# A helical minibinder for a trafficking protein particle complex subunit

The starting design is a 68-residue minibinder that lays its second helix across a helix and neighboring strands of its target, a eumetazoan trafficking protein particle complex subunit.

Target: MALSVAVVGKDNEPLYVHTSSPDTDLKFHYIIHTCLDVIEEKTSSLTKSTQDPRELYLGLLYPTEDYKVYGYVTNTKIKFVIVVDSGNATLRDNDIRMMFRKVHSAYVAMVSNPFYNHGDPIKSTMFQKAVDTLMVTDGP

Starting design: HPTLEDIVRLIRKIARELKSARLRRKMRELIYWVRFIFEQNKSKGEQYVANFLLNMARPRARKLRAQQ

Predicted starting complex, target first:
Amino acid sequence: MALSVAVVGKDNEPLYVHTSSPDTDLKFHYIIHTCLDVIEEKTSSLTKSTQDPRELYLGLLYPTEDYKVYGYVTNTKIKFVIVVDSGNATLRDNDIRMMFRKVHSAYVAMVSNPFYNHGDPIKSTMFQKAVDTLMVTDGP
Amino acid sequence: HPTLEDIVRLIRKIARELKSARLRRKMRELIYWVRFIFEQNKSKGEQYVANFLLNMARPRARKLRAQQ
Repeated sequence: MALSVAVVGKDNEPLYVHTSSPDTDLKFHYIIHTCLDVIEEKTSSLTKSTQDPRELYLGLLYPTEDYKVYGYVTNTKIKFVIVVDSGNATLRDNDIRMMFRKVHSAYVAMVSNPFYNHGDPIKSTMFQKAVDTLMVTDGP
Repeated sequence: HPTLEDIVRLIRKIARELKSARLRRKMRELIYWVRFIFEQNKSKGEQYVANFLLNMARPRARKLRAQQ
């Protein structure tokens, strides 16, 4: 399950950042901001490659000692970032892909609201609930 | 102790030294992120958050300048 989930606009503006714990909020905000350069590099490489340009999932952007950071870019240049614990051996690449598909689906539903202005921070409770299903839980 | 506006001014000062439109765009992105993080976290203590943001933003801004 995710430690942090972020949505970043096409101009690299933050639209949404949620973290599993308030004690780590600031650290994950920093990690997410720094990964935007890697996303830009990977999307430039994909557009120059013969590989499928419609592949939205970027995969692992970079590992750190404690965390793995994964990326995903929509056709409209909206970026999703998911941070997971580096020691979580139960999360496979397909699990991360499925998590991004859930975020993408929730995002599409959210932006379909005619009162949402493009580029605004995401404040939808339905979007928040969808993200909550992906987050690390402490249980009972 | 630094305020949010002190941090923004520092970033803007460094950004004026940049000649590349791409690097100046990245500095504007940094300002936007600094403001966003501050607003989302200021309930933890504004001085605490501002100190964190200064320690995050100053090295990032210097790194961008060094890419020039």

At the center, binder W33 sits among target V8, P14, I32, H33 and L36, with binder F36 alongside. At one end, binder R25, K26 and R60 form salt bridges with an acidic patch, target D37 and E40. At the other, binder K44 pairs with target D25. The binder's third helix covers target L26 and Y30.

All structures here are predicted, and effects on binding are computed from them rather than measured. Each design is made from, and compared with, the best so far, called the working design.

## Y32→W/N41→L

Y32→W/N41→L is expected to reduce affinity sharply. Beforehand, binder Y32 rests against target E13 and P14, and binder N41 against target L26. The mutant cannot be placed reliably on the target, so neither the larger ring nor the lost amide can be singled out as the cause.

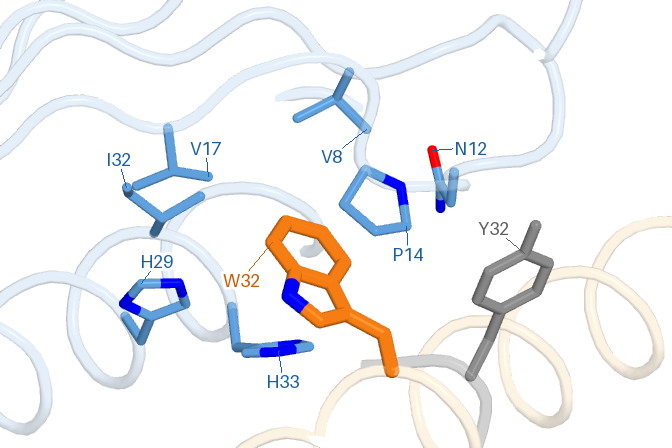
Y32→W near target N12, P14 and H29, with the old side chain gray, the new one orange and target residues blue. Only one of the repeated predictions is pictured each time, with dashes for its possible hydrogen bonds; a bond that most other predictions lack is treated as absent in the text.

## F36→I/V49→I

With F36→I/V49→I, the design is expected to be a much weaker binder. Binder F36 lies against target P14, V17 and H29, while binder V49 only grazes target L26. No dependable arrangement emerges for the mutant. A branched isoleucine may fit poorly where a flat ring sat, though either mutation could be responsible.

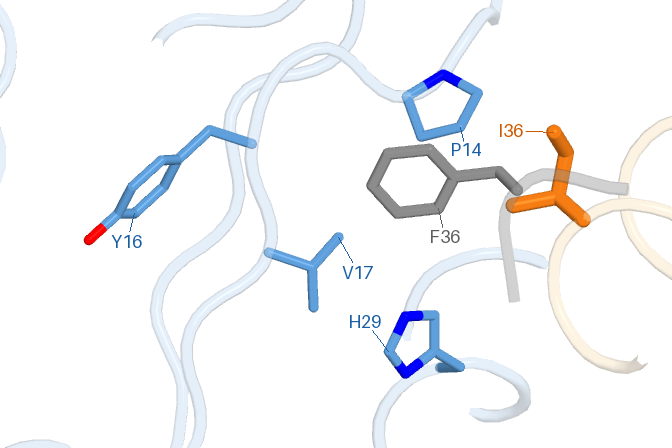
F36→I beside target P14, Y16, V17 and H29.

## F36→L/V49→S

F36→L/V49→S is also expected to reduce affinity greatly, and again leaves the binding mode uncertain. Both aliphatic replacements for binder F36 fare badly, suggesting that the surface around target P14 and H29 prefers an aromatic ring. Each comes with a mutation at binder position 49, however.

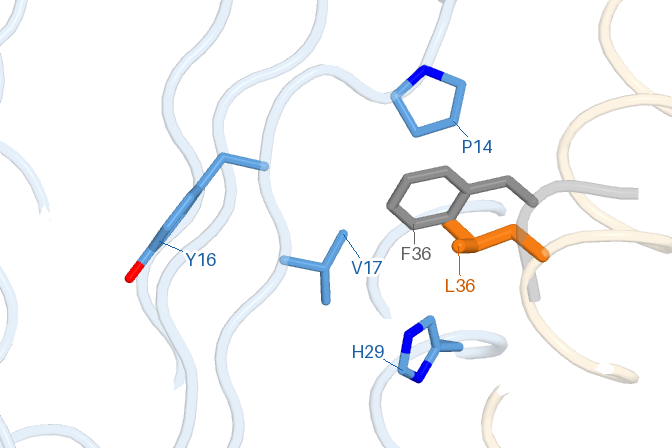
F36→L beside target P14, Y16, V17 and H29.

## E29→T

E29→T is expected to enhance affinity, and it enters the working design. Binder E29 hydrogen-bonds to target N12; the shorter threonine stays against N12 but bonds to the backbone of target D11. Elsewhere, binder K44 gains a hydrogen bond to the backbone of target P22, and binder R25 loses its salt bridge to target E40. The backbone bonds may outweigh that loss.

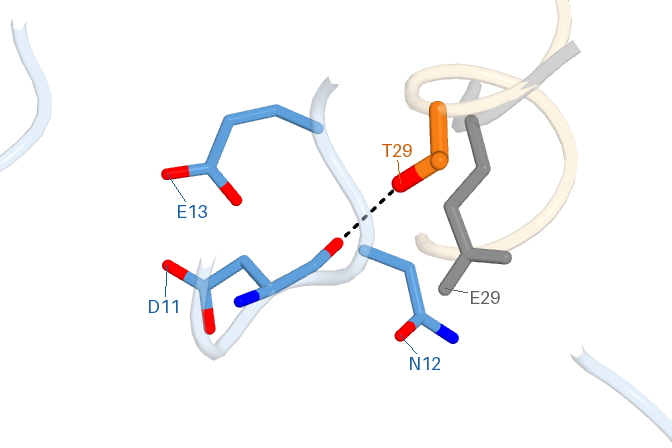
E29→T with target D11, N12 and E13.

## Q40→K/N41→H

The Q40→K/N41→H design is expected to be a weaker binder. Binder Q40 only brushes target H29, whereas K40 lies against it and hydrogen-bonds to the backbone of target V17. Binder H41 keeps the contact with target L26, reaches H29 and bonds to D25. Binder K44 loses its bond to target P22, but the contacts otherwise look richer and do not readily explain the result.

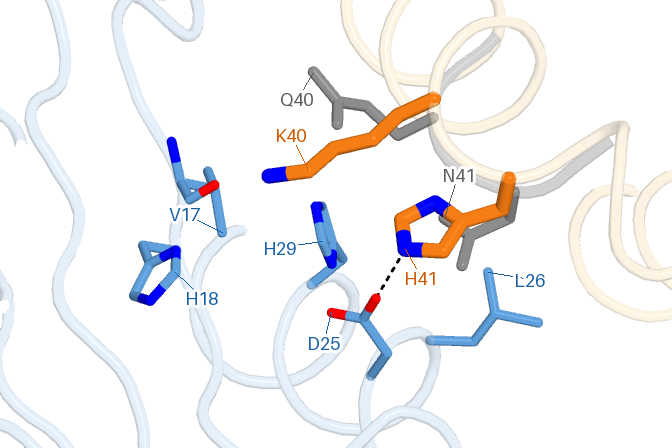
Q40→K and N41→H among target V17, D25, L26 and H29.

## W33→Y/M56→W

W33→Y/M56→W is expected to reduce affinity severely. Binder W33 fills a largely hydrophobic site and hydrogen-bonds to the backbone of target N12, while binder M56 leans on target Y30. The mutant has no trustworthy placement. Tyrosine may be unable to match the indole's breadth and bonding geometry, or tryptophan may crowd target Y30.

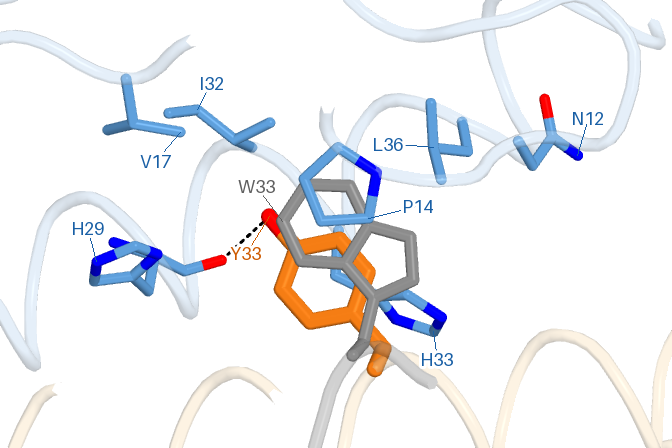
W33→Y surrounded by target N12, P14, I32, H33 and L36.

## N41→F/F52→I/R60→P

A far weaker binder is expected from N41→F/F52→I/R60→P. In the working design, binder N41 and F52 touch target L26, F52 also meets target Y30, and binder R60 pairs with target D37. The new complex is too uncertain to read. Proline removes a charge and could distort the third helix, making it a plausible but unproven cause.

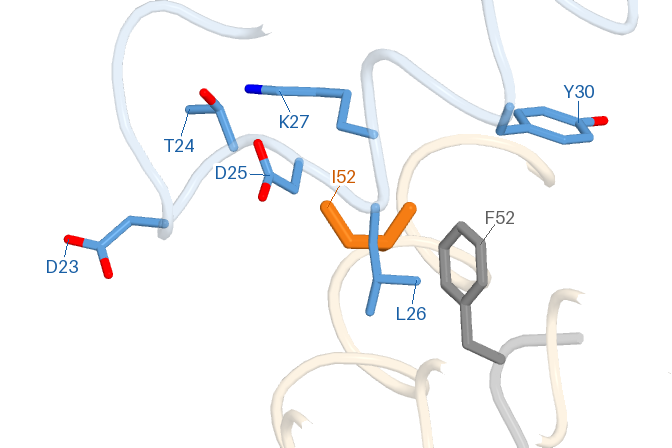
F52→I, with the variant laid onto the earlier design's pose, near target L26, K27 and Y30.

## T29→E/N41→H/P59→A

T29→E/N41→H/P59→A is expected to enhance affinity greatly, and becomes the working design. Restored binder E29 bonds to target N12 again. Binder H41 spreads across target D25, L26 and H29, where asparagine met only L26. Binder A59 scarcely reaches target Y30, but replacing proline may steady the third helix.

Salt bridges form from binder R25 to target E40 and from binder K26 to target D37. Binder M56 picks up target H33, while binder F52 leaves target Y30. No single mutation can take the credit.

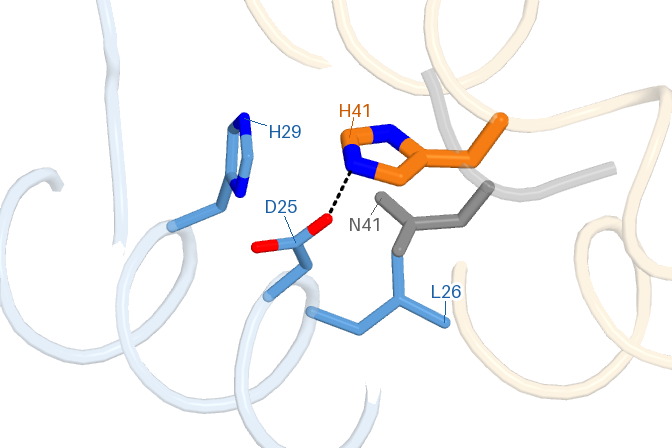
N41→H against target D25, L26 and H29.

## Q40→K/A50→L

Adding Q40→K/A50→L is expected to give a stronger binder, and both mutations are kept. Binder Q40 has no lasting contact here, but K40 bonds to the backbone of target V17, lies along H29 and forms a salt bridge with D25. Binder position 50 makes no consistent contact in either form. Binder W33 gains contact with target H29 as binder H41 loses it, and binder K44 gives up its bonds to target P22 and D25.

The lysine looks the likelier contributor, although the earlier Q40→K/N41→H result suggests that its value depends on the surrounding sequence.

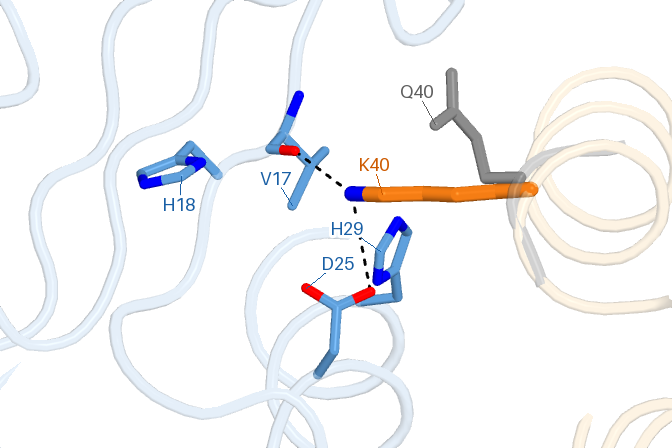
Q40→K with target V17, H18, D25 and H29.

## H41→K/Y48→D

H41→K/Y48→D is expected to enhance affinity further and is carried forward. Binder K41 still rests on target D25 and L26, but replaces histidine's hydrogen bond to D25 with a salt bridge. Binder D48 gives up the tyrosine's contact with target L26. The added charge pairing may more than repay that loss.

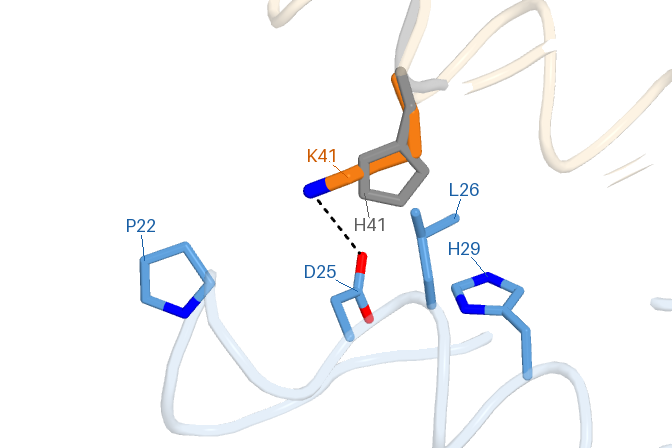
H41→K near target P22, D25, L26 and H29.

## K26→E/R60→E

The K26→E/R60→E design is expected to be a much weaker binder. Binder K26 loses its salt bridges to target D37 and E40, and the glutamate puts a negative charge near D37. Binder E60 still touches target H33 but cannot pair with D37 as arginine does. The bridge from binder R22 to target E40 also disappears. Repulsion has probably replaced attraction at the acidic patch.

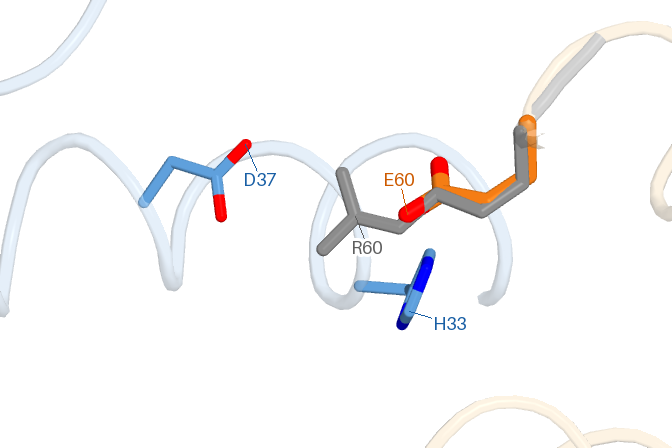
R60→E beside target H33 and D37.

## K40→D

On its own, K40→D is expected to reduce affinity. The binder loses the lysine's links to target V17, D25 and H29, and instead places a carboxylate near D25. This supports the inference that the site suits a long, positive side chain.

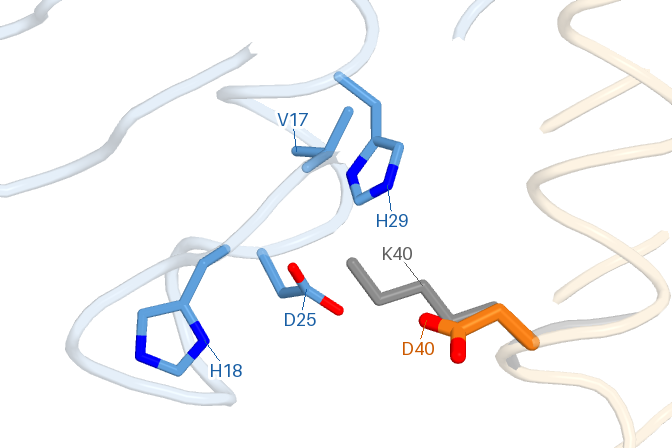
K40→D with target V17, H18, D25 and H29.

## F52→R/M56→Q/R60→S

F52→R/M56→Q/R60→S is expected to reduce affinity steeply. Binder R52 keeps the contact with target L26, but binder Q56 only skims target L26 and Y30, where methionine sits against Y30 and H33. Binder S60 loses target H33 and D37. Binder I37 gains target L26, yet binder R22 and K26 release target E40, and binder W33 parts from target L36. These third-helix mutations appear to loosen the second helix's hold too.

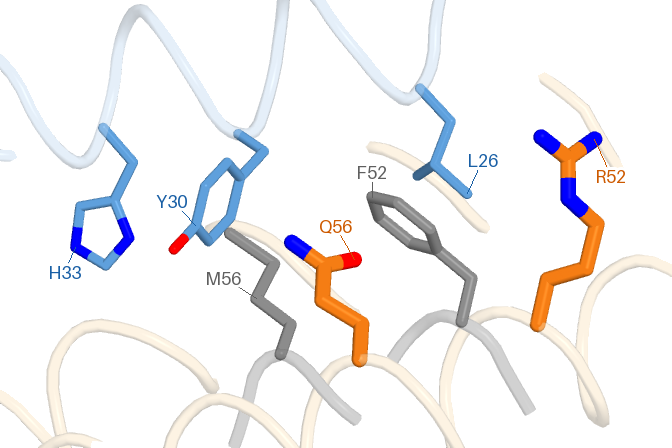
F52→R and M56→Q facing target L26, Y30 and H33.

## R22→F/K40→Q

A weaker binder is expected from R22→F/K40→Q. Binder F22 merely grazes target E40, arginine's salt-bridge partner, and binder Q40 retains none of lysine's contacts. Binder W33 gains a hydrogen bond to target H33, but binder M56 leaves that residue, and binder K41 sits less closely on target D25. Losing positive charge at both ends is a likely explanation.

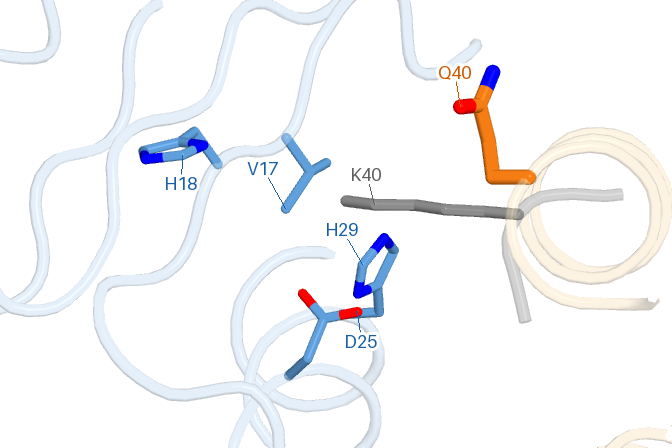
K40→Q with target V17, H18, D25 and H29.

## L30→Y

L30→Y is expected to reduce affinity. Either side chain touches target H33, but with tyrosine present, binder M56 no longer does. The larger ring may displace the methionine from their shared partner.

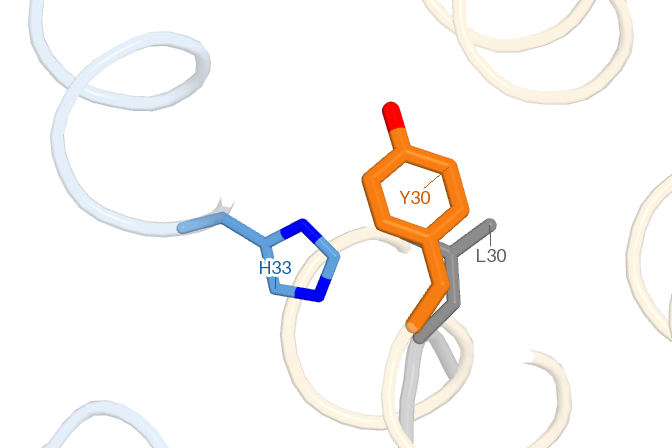
L30→Y next to target H33.

## A59→I

A59→I is expected to leave affinity about the same, so alanine stays. Both side chains only brush target Y30, suggesting that extra bulk gains little at this edge.

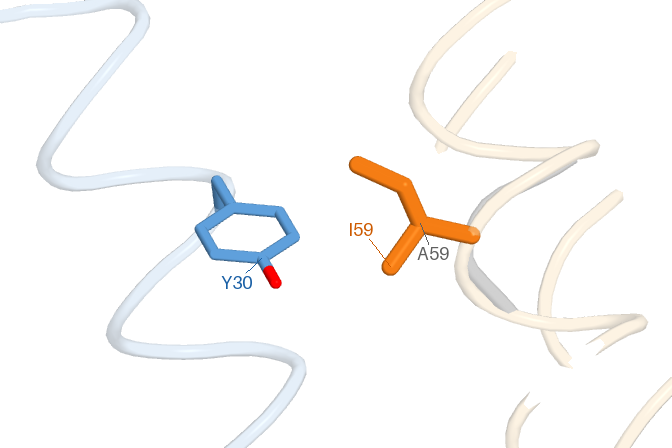
A59→I next to target Y30.

## The final design and what the target wants

The best design is the one produced by H41→K/Y48→D. It differs from the start by Q40→K/N41→K/Y48→D/A50→L/P59→A and is expected to be a much stronger binder, with a confidently predicted interface.

Final design: HPTLEDIVRLIRKIARELKSARLRRKMRELIYWVRFIFEKKKSKGEQDVLNFLLNMARARARKLRAQQ

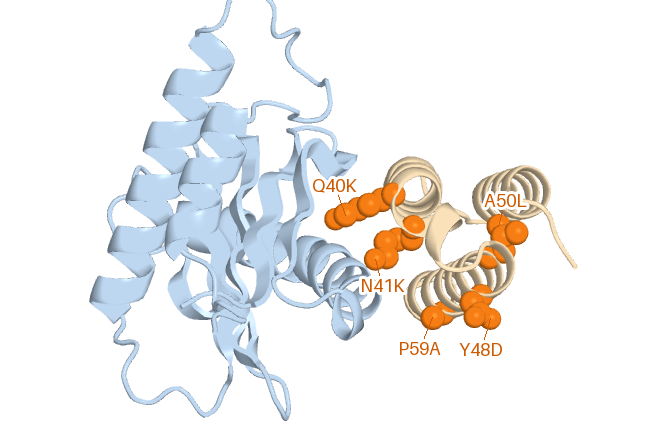
The final complex, with the target pale blue, the binder pale orange and side chains that differ from the start as orange spheres.

The predictions favor an aromatic center flanked by positive charge. Binder W33 and F36 cover the surface around target P14 and H29, and every design replacing either fares much worse, though always alongside another mutation. Lysines at binder positions 40 and 41 suit target D25, while binder R22, K26, R60 and K63 complement target D37 and E40.

Around these, the predictions favor keeping nonpolar binder L30, F52 and M56 against the target helix, and probably a residue other than proline at binder position 59. They argue against acidic side chains facing target D25 or D37, removal of the flanking positive charges, smaller residues at the aromatic center, and a bulky ring at binder position 30.